Biochemist: The target is a MoaD/ThiS family protein from Thermoprotei.

Target sequence: MSSVSYIRVKVKYIPQIFRSVTKTEEEELVIEEDSTLANLLMKISCIHKGLSNWLITDNGKLNENILVIVNKRVEWDFSKRLKDGDEVILTIPFDGG

Starting binder: DYLKKKIFNTLIENLEALKEVGDKDSKAGNRLKKLENKVKKEANVESKDYVDELKEYVKELKKARKAFKKEGADDSHADLFIKKIENTIEALEQ

Here is the predicted structure of the unmutated complex.
């Protein structure tokens, strides 16, 4: 068996509709070293099935209209690799309601 | 009144997210804190005509965005938020 390296990331959920699914405002997730933001979002959609309607489009692709903040900066590139201790905040941009 | 409550709740959530971008004790952070308190107060007021309030929020958000830019913080969410509120104002005035 080979050794697998992991990183810990903190995920925060801003919208109440997200929190009603996750039952928490934030959680720590353990993911493989070199995981991307896209990998994390897919894992979140699997852990929290009610979020898949927000995170996954009808085509099975990640919803690029979800606003993601990594370490106090908006991250538009979901292929970005995450690091141990990263803080990832999920929210929905304002759309008039 | 349902539409106003939905719009104002979403405003508050986006203000919470913006506060996570900047330092809370920064000029931008202080502006966002004051604006959020104002939005929360006005969300509780029963009113059919809240377009003037939304326009004031855009004005204050533009000041916060300028502060973010001067501080070297990411102003891209503030920019998107302002544009979306402006679209909502336009739709409400039709």
């Amino acid at each position: 068996m080979s050794s697998v390296s992991y990183i810990r990331v903190k995920v925060k959920y801003i919208p109440q509709i997200f929190r009603s699914v996750t039952k928490t405002e934030e959680e720590e997730l353990v993911i493989e070293e070199d995981s991307t933001l896209a990998n994390l979002l897919m894992k979140i959609s699997c852990i929290h099935k009610g979020l898949s309607n927000w995170l996954i489009t009808d085509n099975g692709k990640l919803n690029e209209n979800i606003l993601v903040i990594v370490n106090k900066r908006v991250e538009w590139d979901f292929s970005k690799r995450l690091k141990d201790g990263d803080e990832v905040i999920l929210t929905i941009p304002f759309d008039g309601g | 009144d349902y539409l106003k409550k939905k719009i104002f709740n979403t405003l508050i959530e986006n203000l919470e997210a913006l506060k996570e971008v900047g330092d809370k004790d920064s000029k931008a952070g202080n502006r966002l804190k004051k604006l959020e308190n104002k939005v929360k107060k006005e969300a509780n007021v029963e009113s059919k005509d809240y377009v003037d309030e939304l326009k004031e929020y855009v004005k204050e958000l533009k000041k916060a965005r300028k502060a973010f830019k001067k501080e070297g913080a990411d102003d891209s969410h503030a920019d998107l938020f302002i544009k979306k509120i402006e679209n909502t104002i336009e739709a409400l005035e039709q």

Structural biologist: Every structure and outcome here is computed rather than measured, so any statement about binding is a prediction.

Biochemist: With the starting binder as the parent, does V21E improve, impair or maintain binding?

Structural biologist: It likely impairs it badly. The binder's Val21 sits in a loop and rests against Ile69 on a target strand. With glutamate there, no reliable complex emerges. A charged group is probably a poor substitute for valine beside that hydrophobic side chain, so the parent stays.

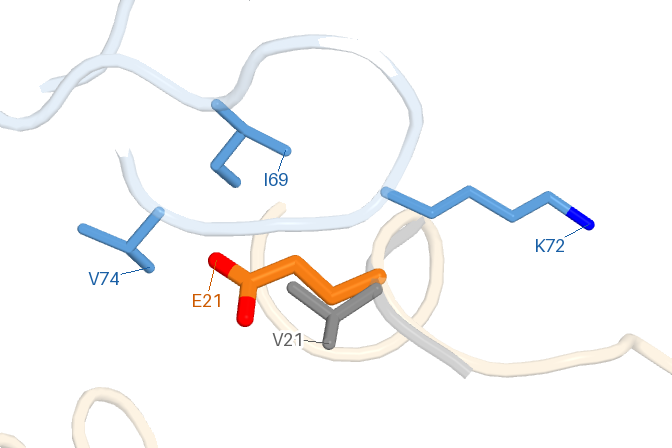
V21E overlaid on the parent's pose near target Ile69, Lys72 and Val74, with the old side chain gray, the new one orange and target residues blue. In every panel, a dashed line is a polar contact in that particular model; a bond that most other predictions lack is treated as absent in the text.

Biochemist: Is A17K/V21Y/F81K a stronger or weaker binder than the parent?

Structural biologist: Much weaker, by prediction. In the parent, Ala17, Val21 and Phe81 meet the target's Thr91, Ile69 and Phe94, respectively. The variant puts charge at two of these nonpolar positions and bulk at the other, and its placement becomes uncertain. Any of the three could be responsible.

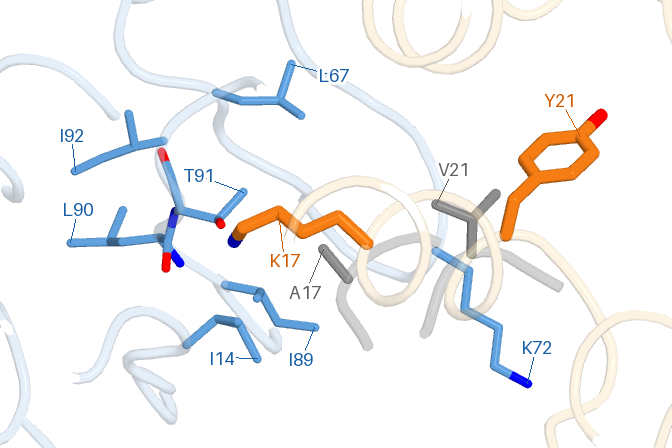
A17K and V21Y overlaid on the parent's pose, with target residues including Leu67, Lys72 and Thr91.

Biochemist: Does A17E/A73Q/L80K bind more tightly?

Structural biologist: No, it is predicted to bind far less tightly. The binder's Ala73 has no lasting target contact, and Leu80 only grazes the target's Trp76 and Pro93. Ala17 lies against target Thr91, which makes a longer, charged residue there the natural suspect. But no dependable structure results, and the mutations can't be separated.

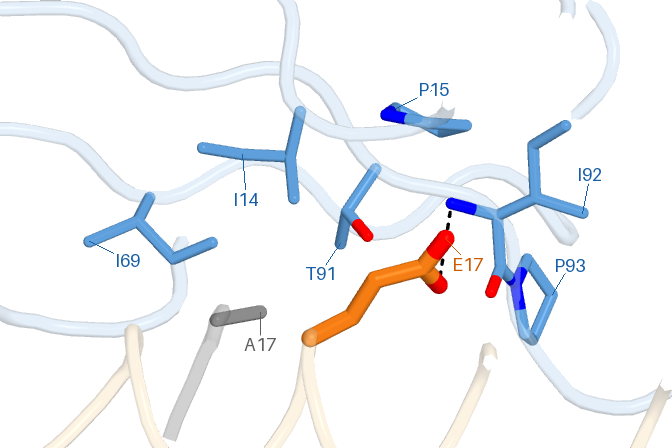
A17E with target residues including Ile14, Thr91 and Ile92.

Biochemist: Would F81Y strengthen the binder's grip?

Structural biologist: No, the predicted grip weakens sharply. Phe81, on the binder's fourth helix, leans on the target's Phe94. Tyrosine adds only a hydroxyl, yet the binder no longer settles into a clear position. I infer that this spot has little room or no hydrogen-bond partner for that group.

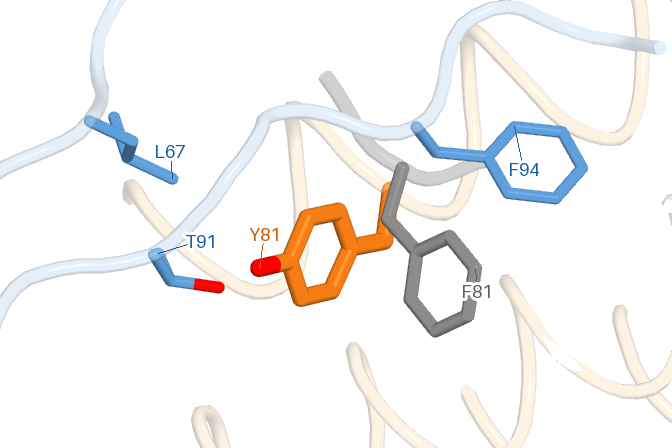
F81Y with target Leu67, Thr91 and Phe94.

Biochemist: What do you expect K6A/K84Y/I85M to do to binding?

Structural biologist: It likely impairs it severely. The parent's Lys6 touches target Gly97, while Lys84 and Ile85 both flank target Phe94. The variant has no trustworthy arrangement on the target. Reshaping two neighbors of that ring may spoil the fit, though shortening Lys6 could matter too.

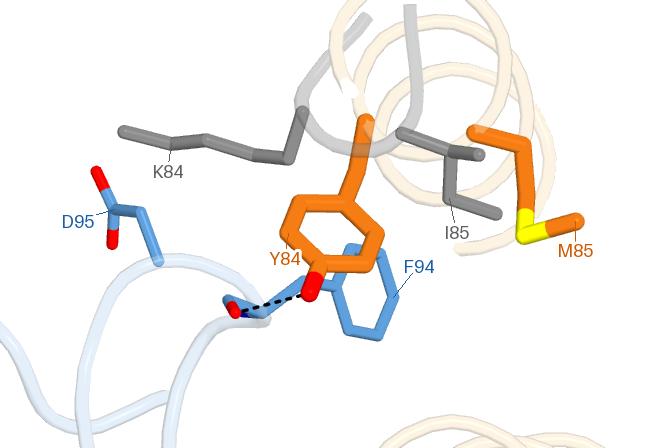
K84Y and I85M with target Phe94 and Asp95.

Biochemist: Is K6R/N14H/E20D stronger or weaker than the parent?

Structural biologist: It is predicted to be far weaker. On the binder's first helix, Asn14 hydrogen-bonds to the backbone of target Ile92 and Phe94, Glu20 forms a salt bridge with target Lys12, and Lys6 meets target Gly97. Histidine may not reproduce the amide's geometry, and aspartate has less reach than glutamate. With no convincing complex, those remain guesses.

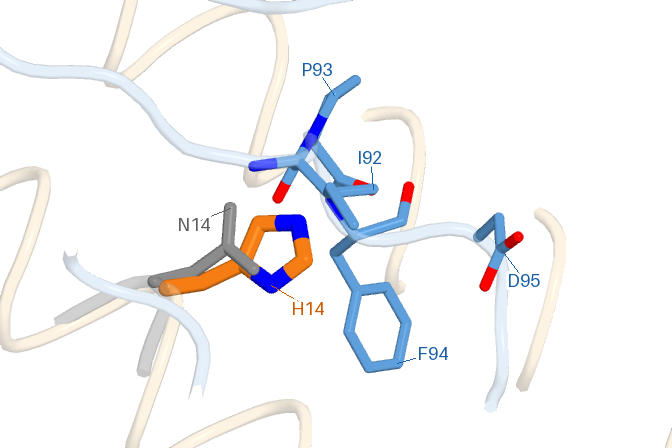
N14H overlaid on the parent's pose beside target Ile92, Pro93, Phe94 and Asp95.

Biochemist: Does L11R/E13R/N14D hold the target more tightly?

Structural biologist: No, far less tightly in the prediction. The parent's Leu11 helps enclose target Phe94, and Glu13 touches target Pro15 and hydrogen-bonds to the backbone of target Gln16. The variant charges position 11, reverses the charge at 13 and removes Asn14's side-chain hydrogen-bond donor. Each is a plausible reason why its docking is unresolved.

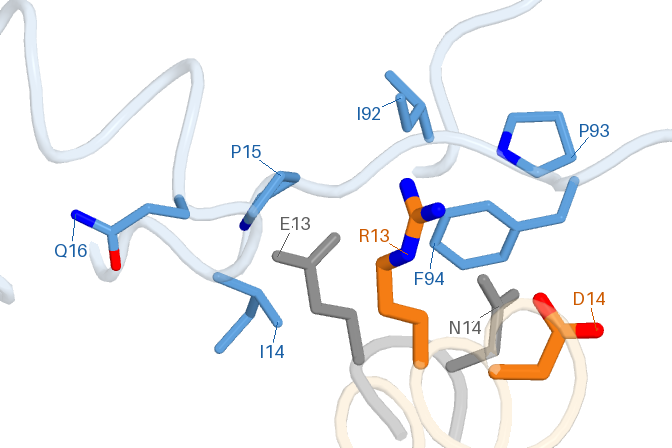
E13R and N14D with target residues including Pro15, Gln16, Ile92 and Phe94.

Biochemist: Would L11R/E13L/K84E strengthen the grip?

Structural biologist: No, it is expected to weaken it. The binder adopts a different orientation, in which Arg11 and Leu13 have no persistent target contacts. Residue 84, now glutamate, leaves target Phe94 for target Pro15 and Gln16, hydrogen-bonding to the latter's backbone. That new bond apparently doesn't make up for the original arrangement.

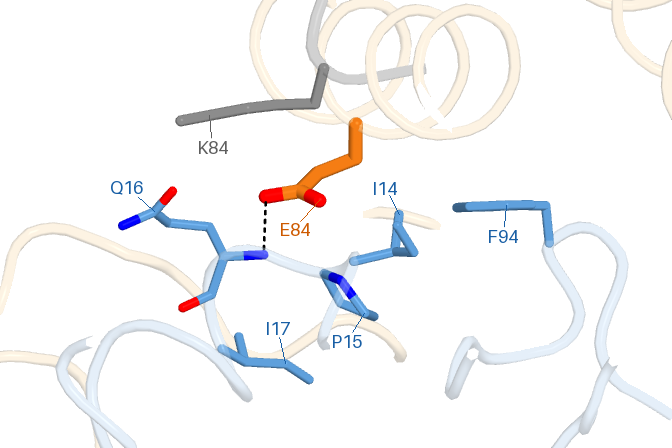
K84E with the old binder overlaid on the new pose, near target Pro15, Gln16 and Phe94.

Biochemist: Does F81K alone improve, impair or maintain binding?

Structural biologist: It likely impairs it greatly. Lysine replaces the binder's aromatic contact with target Phe94 by a flexible, charged chain, and no well-defined complex remains. This mutation could by itself account for the earlier A17K/V21Y/F81K result, so that step says little about the other two.

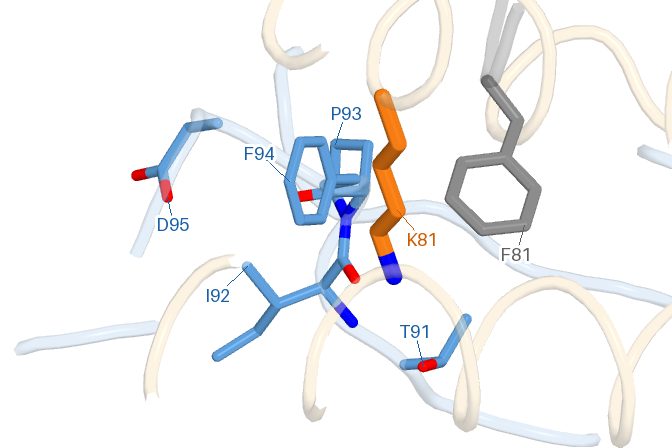
F81K overlaid on the parent's pose, with target residues including Thr91, Pro93 and Phe94.

Biochemist: Is T10Q stronger or weaker than the parent?

Structural biologist: Much stronger, as modelled. Thr10, on the binder's first helix, simply lies against target Phe94. Glutamine keeps that contact and adds hydrogen bonds to target Asp95 and to the backbone of Asp95 and Gly96. The binder's Ile7 also picks up target Gly96. The longer amide seems to reach the target's glycine-rich tail, where backbone groups are readily available. This variant becomes the parent.

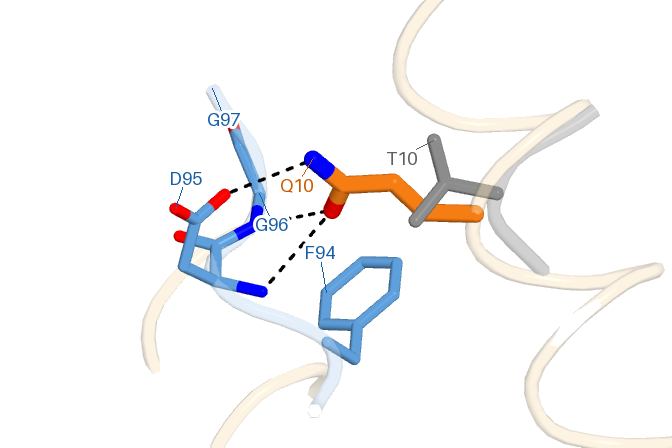
T10Q with target Phe94, Asp95, Gly96 and Gly97.

Biochemist: Does adding L80N make it bind more tightly?

Structural biologist: No, less tightly by prediction. The binder's Leu80 only brushes target Trp76 and Pro93, and asparagine makes no consistent contact. So small a loss hardly explains the result. Asparagine is less favorable in helices and may unsettle this one. Leucine stays.

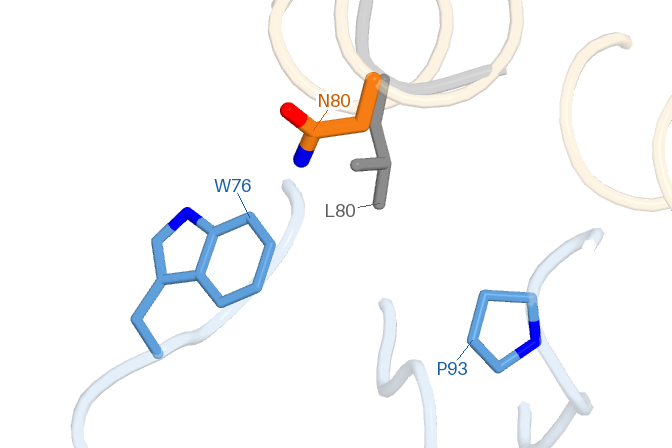
L80N with target Trp76 and Pro93.

Biochemist: Would E20N/G72E/T88V strengthen the grip?

Structural biologist: No, the modelled grip is far weaker. The binder shifts, and none of the three new residues stays in touch with the target. Gone are Glu20's salt bridge to target Lys12 and contact with target Ile89, Gly72's glancing contact with target Arg73, and the contacts of Thr88 and Ile7 with target Gly96. I can't tell which mutation drives the shift.

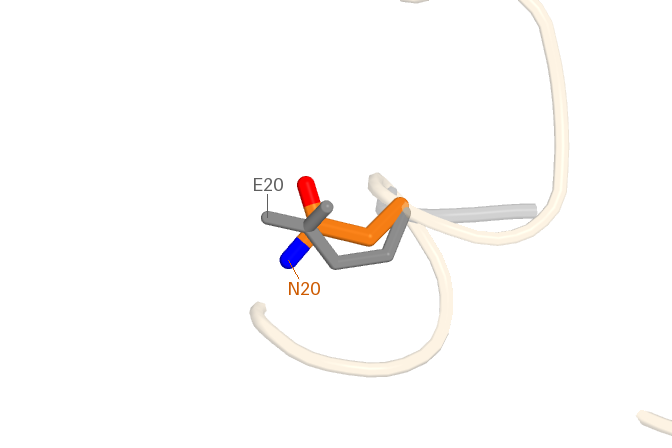
E20N with the old binder overlaid on the new pose, and no target residue close enough to be drawn.

Biochemist: What is your estimate for E13D?

Structural biologist: It likely maintains binding. The binder's shorter Asp13 still touches target Pro15 but loses glutamate's hydrogen bond to the backbone of target Gln16. That bond therefore seems dispensable. With nothing gained, the parent keeps Glu13.

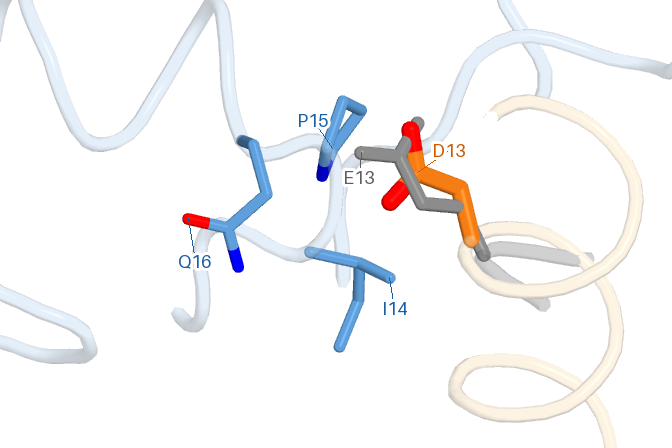
E13D with target Ile14, Pro15 and Gln16.

Biochemist: Is E13Q/E16D/D74W stronger or weaker?

Structural biologist: Far weaker, the prediction says. In the parent, Glu13 meets target Pro15 and Gln16, Glu16 skims target Ile14, and the loop residue Asp74 touches target Arg73 and hydrogen-bonds to the backbone of target Val74. The variant can't be placed with confidence. Trading a small acid for bulky tryptophan is the most drastic change, but it isn't tested alone.

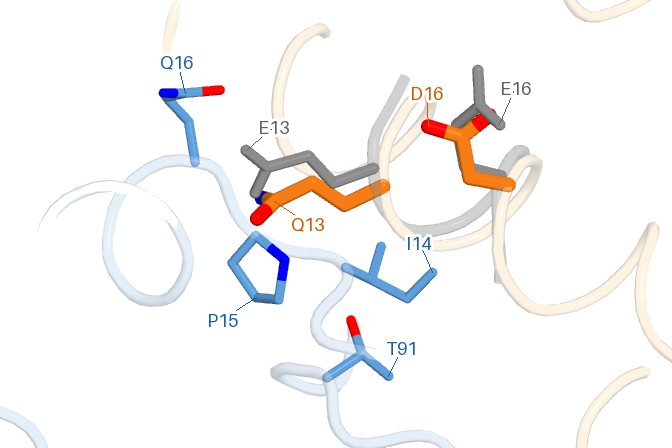
E13Q and E16D with target Ile14, Pro15, Gln16 and Thr91.

Biochemist: Does L3R/H77F/K84R bind more tightly than the parent?

Structural biologist: Yes, it is predicted to bind more tightly. The binder's His77 touches only target Leu67, whereas Phe77 spreads across Leu67, Ile69 and Val74, a hydrophobic patch suited to a nonpolar ring. Arg84 keeps lysine's contact with target Phe94, adds Pro93 and hydrogen-bonds to the Phe94 backbone. Arg3, like leucine before it, scarcely reaches target Gly96.

Elsewhere, the binder's Glu16 settles against target Ile14 and forms a salt bridge with target Arg19, and its Gly22 makes a backbone-to-backbone hydrogen bond with target Lys72. Glu20's salt bridge to target Lys12 is lost. Phe77 and Arg84 look like the contributors, but neither is isolated, and all three mutations pass into the new parent.

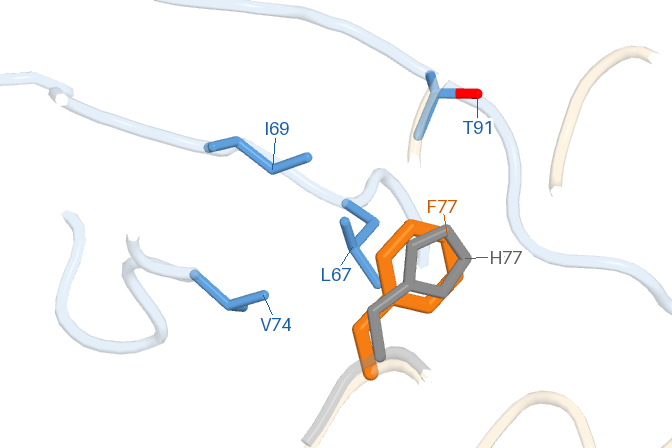
H77F with target Leu67, Ile69, Val74 and Thr91.

Biochemist: Would F81Q strengthen the grip?

Structural biologist: No, it is expected to loosen it. The binder's Gln81 touches target Pro93 and hydrogen-bonds to the backbone of target Phe94, but gives up the packing against that residue. Glu20 regains its salt bridge and Phe77 reaches target Thr91. Meanwhile, Asn14 loses target Pro93, and the hydrogen bonds from Gly22 to target Lys72 and Ser76 to target Trp76 disappear. Together with tyrosine and lysine, this suggests that position 81 prefers a wholly nonpolar ring, so Phe81 stays.

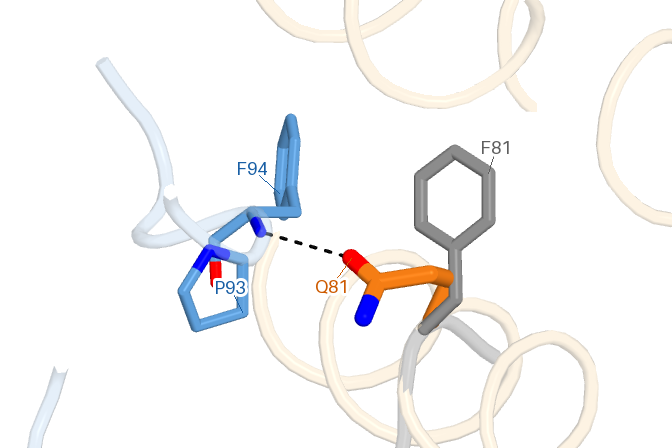
F81Q with target Pro93 and Phe94.

Biochemist: Does A17F improve, impair or maintain binding?

Structural biologist: It likely impairs it heavily. The binder's Ala17 fits against target Ile14 and Thr91. Phenylalanine keeps both and also reaches target Leu67, Val68, Ile69, Ile89 and Leu90. The binder's Leu80 gains target Leu67, while Phe77 loses target Ile69. The added contacts alone don't explain the drop. They may reflect crowding, with a large ring wedged where only a methyl group fits.

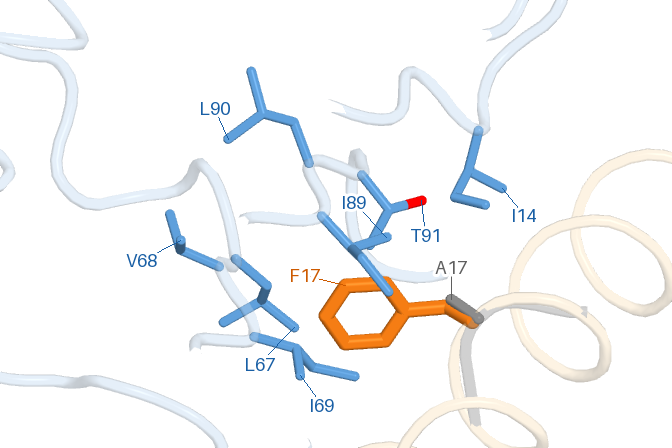
A17F with target residues including Ile14, Leu67, Ile69, Ile89 and Thr91.

Biochemist: Which design comes out best overall?

Structural biologist: The one carrying L3R/T10Q/H77F/K84R. Its interface is modelled with confidence, and it is predicted to bind far better than the starting design.

Final binder: DYRKKKIFNQLIENLEALKEVGDKDSKAGNRLKKLENKVKKEANVESKDYVDELKEYVKELKKARKAFKKEGADDSFADLFIKRIENTIEALEQ

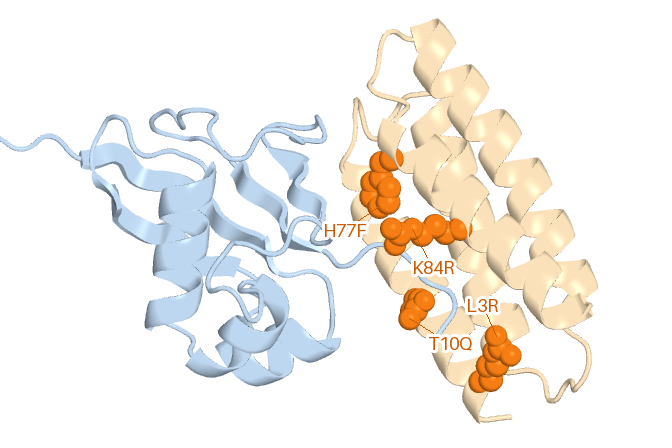
The whole final complex, with the target pale blue, the binder pale orange and side chains that differ from the start as orange spheres.

Biochemist: So what does this target want from a binder?

Structural biologist: The predictions favor enclosing the target's Phe94 with nonpolar side chains, here the binder's Ile7, Leu11, Phe81 and Ile85, while polar groups engage the backbone around it. Gln10 is the best-supported gain. Asn14 and Arg84 make similar backbone bonds, though neither is tested alone.

On the target's Leu67, Ile69 and Val74, they favor hydrophobic cover from the binder's Phe77 and Val21. Position 17 appears to need a small residue, since every variant enlarging it fares much worse. Leucine is preferred to asparagine at 80, while position 13 accepts either acid.

The predictions argue against charge at 21, bulk at 17 and polar groups at 81, even a single hydroxyl. They also give no reason to chase an extra contact or salt bridge at the expense of that close hydrophobic fit.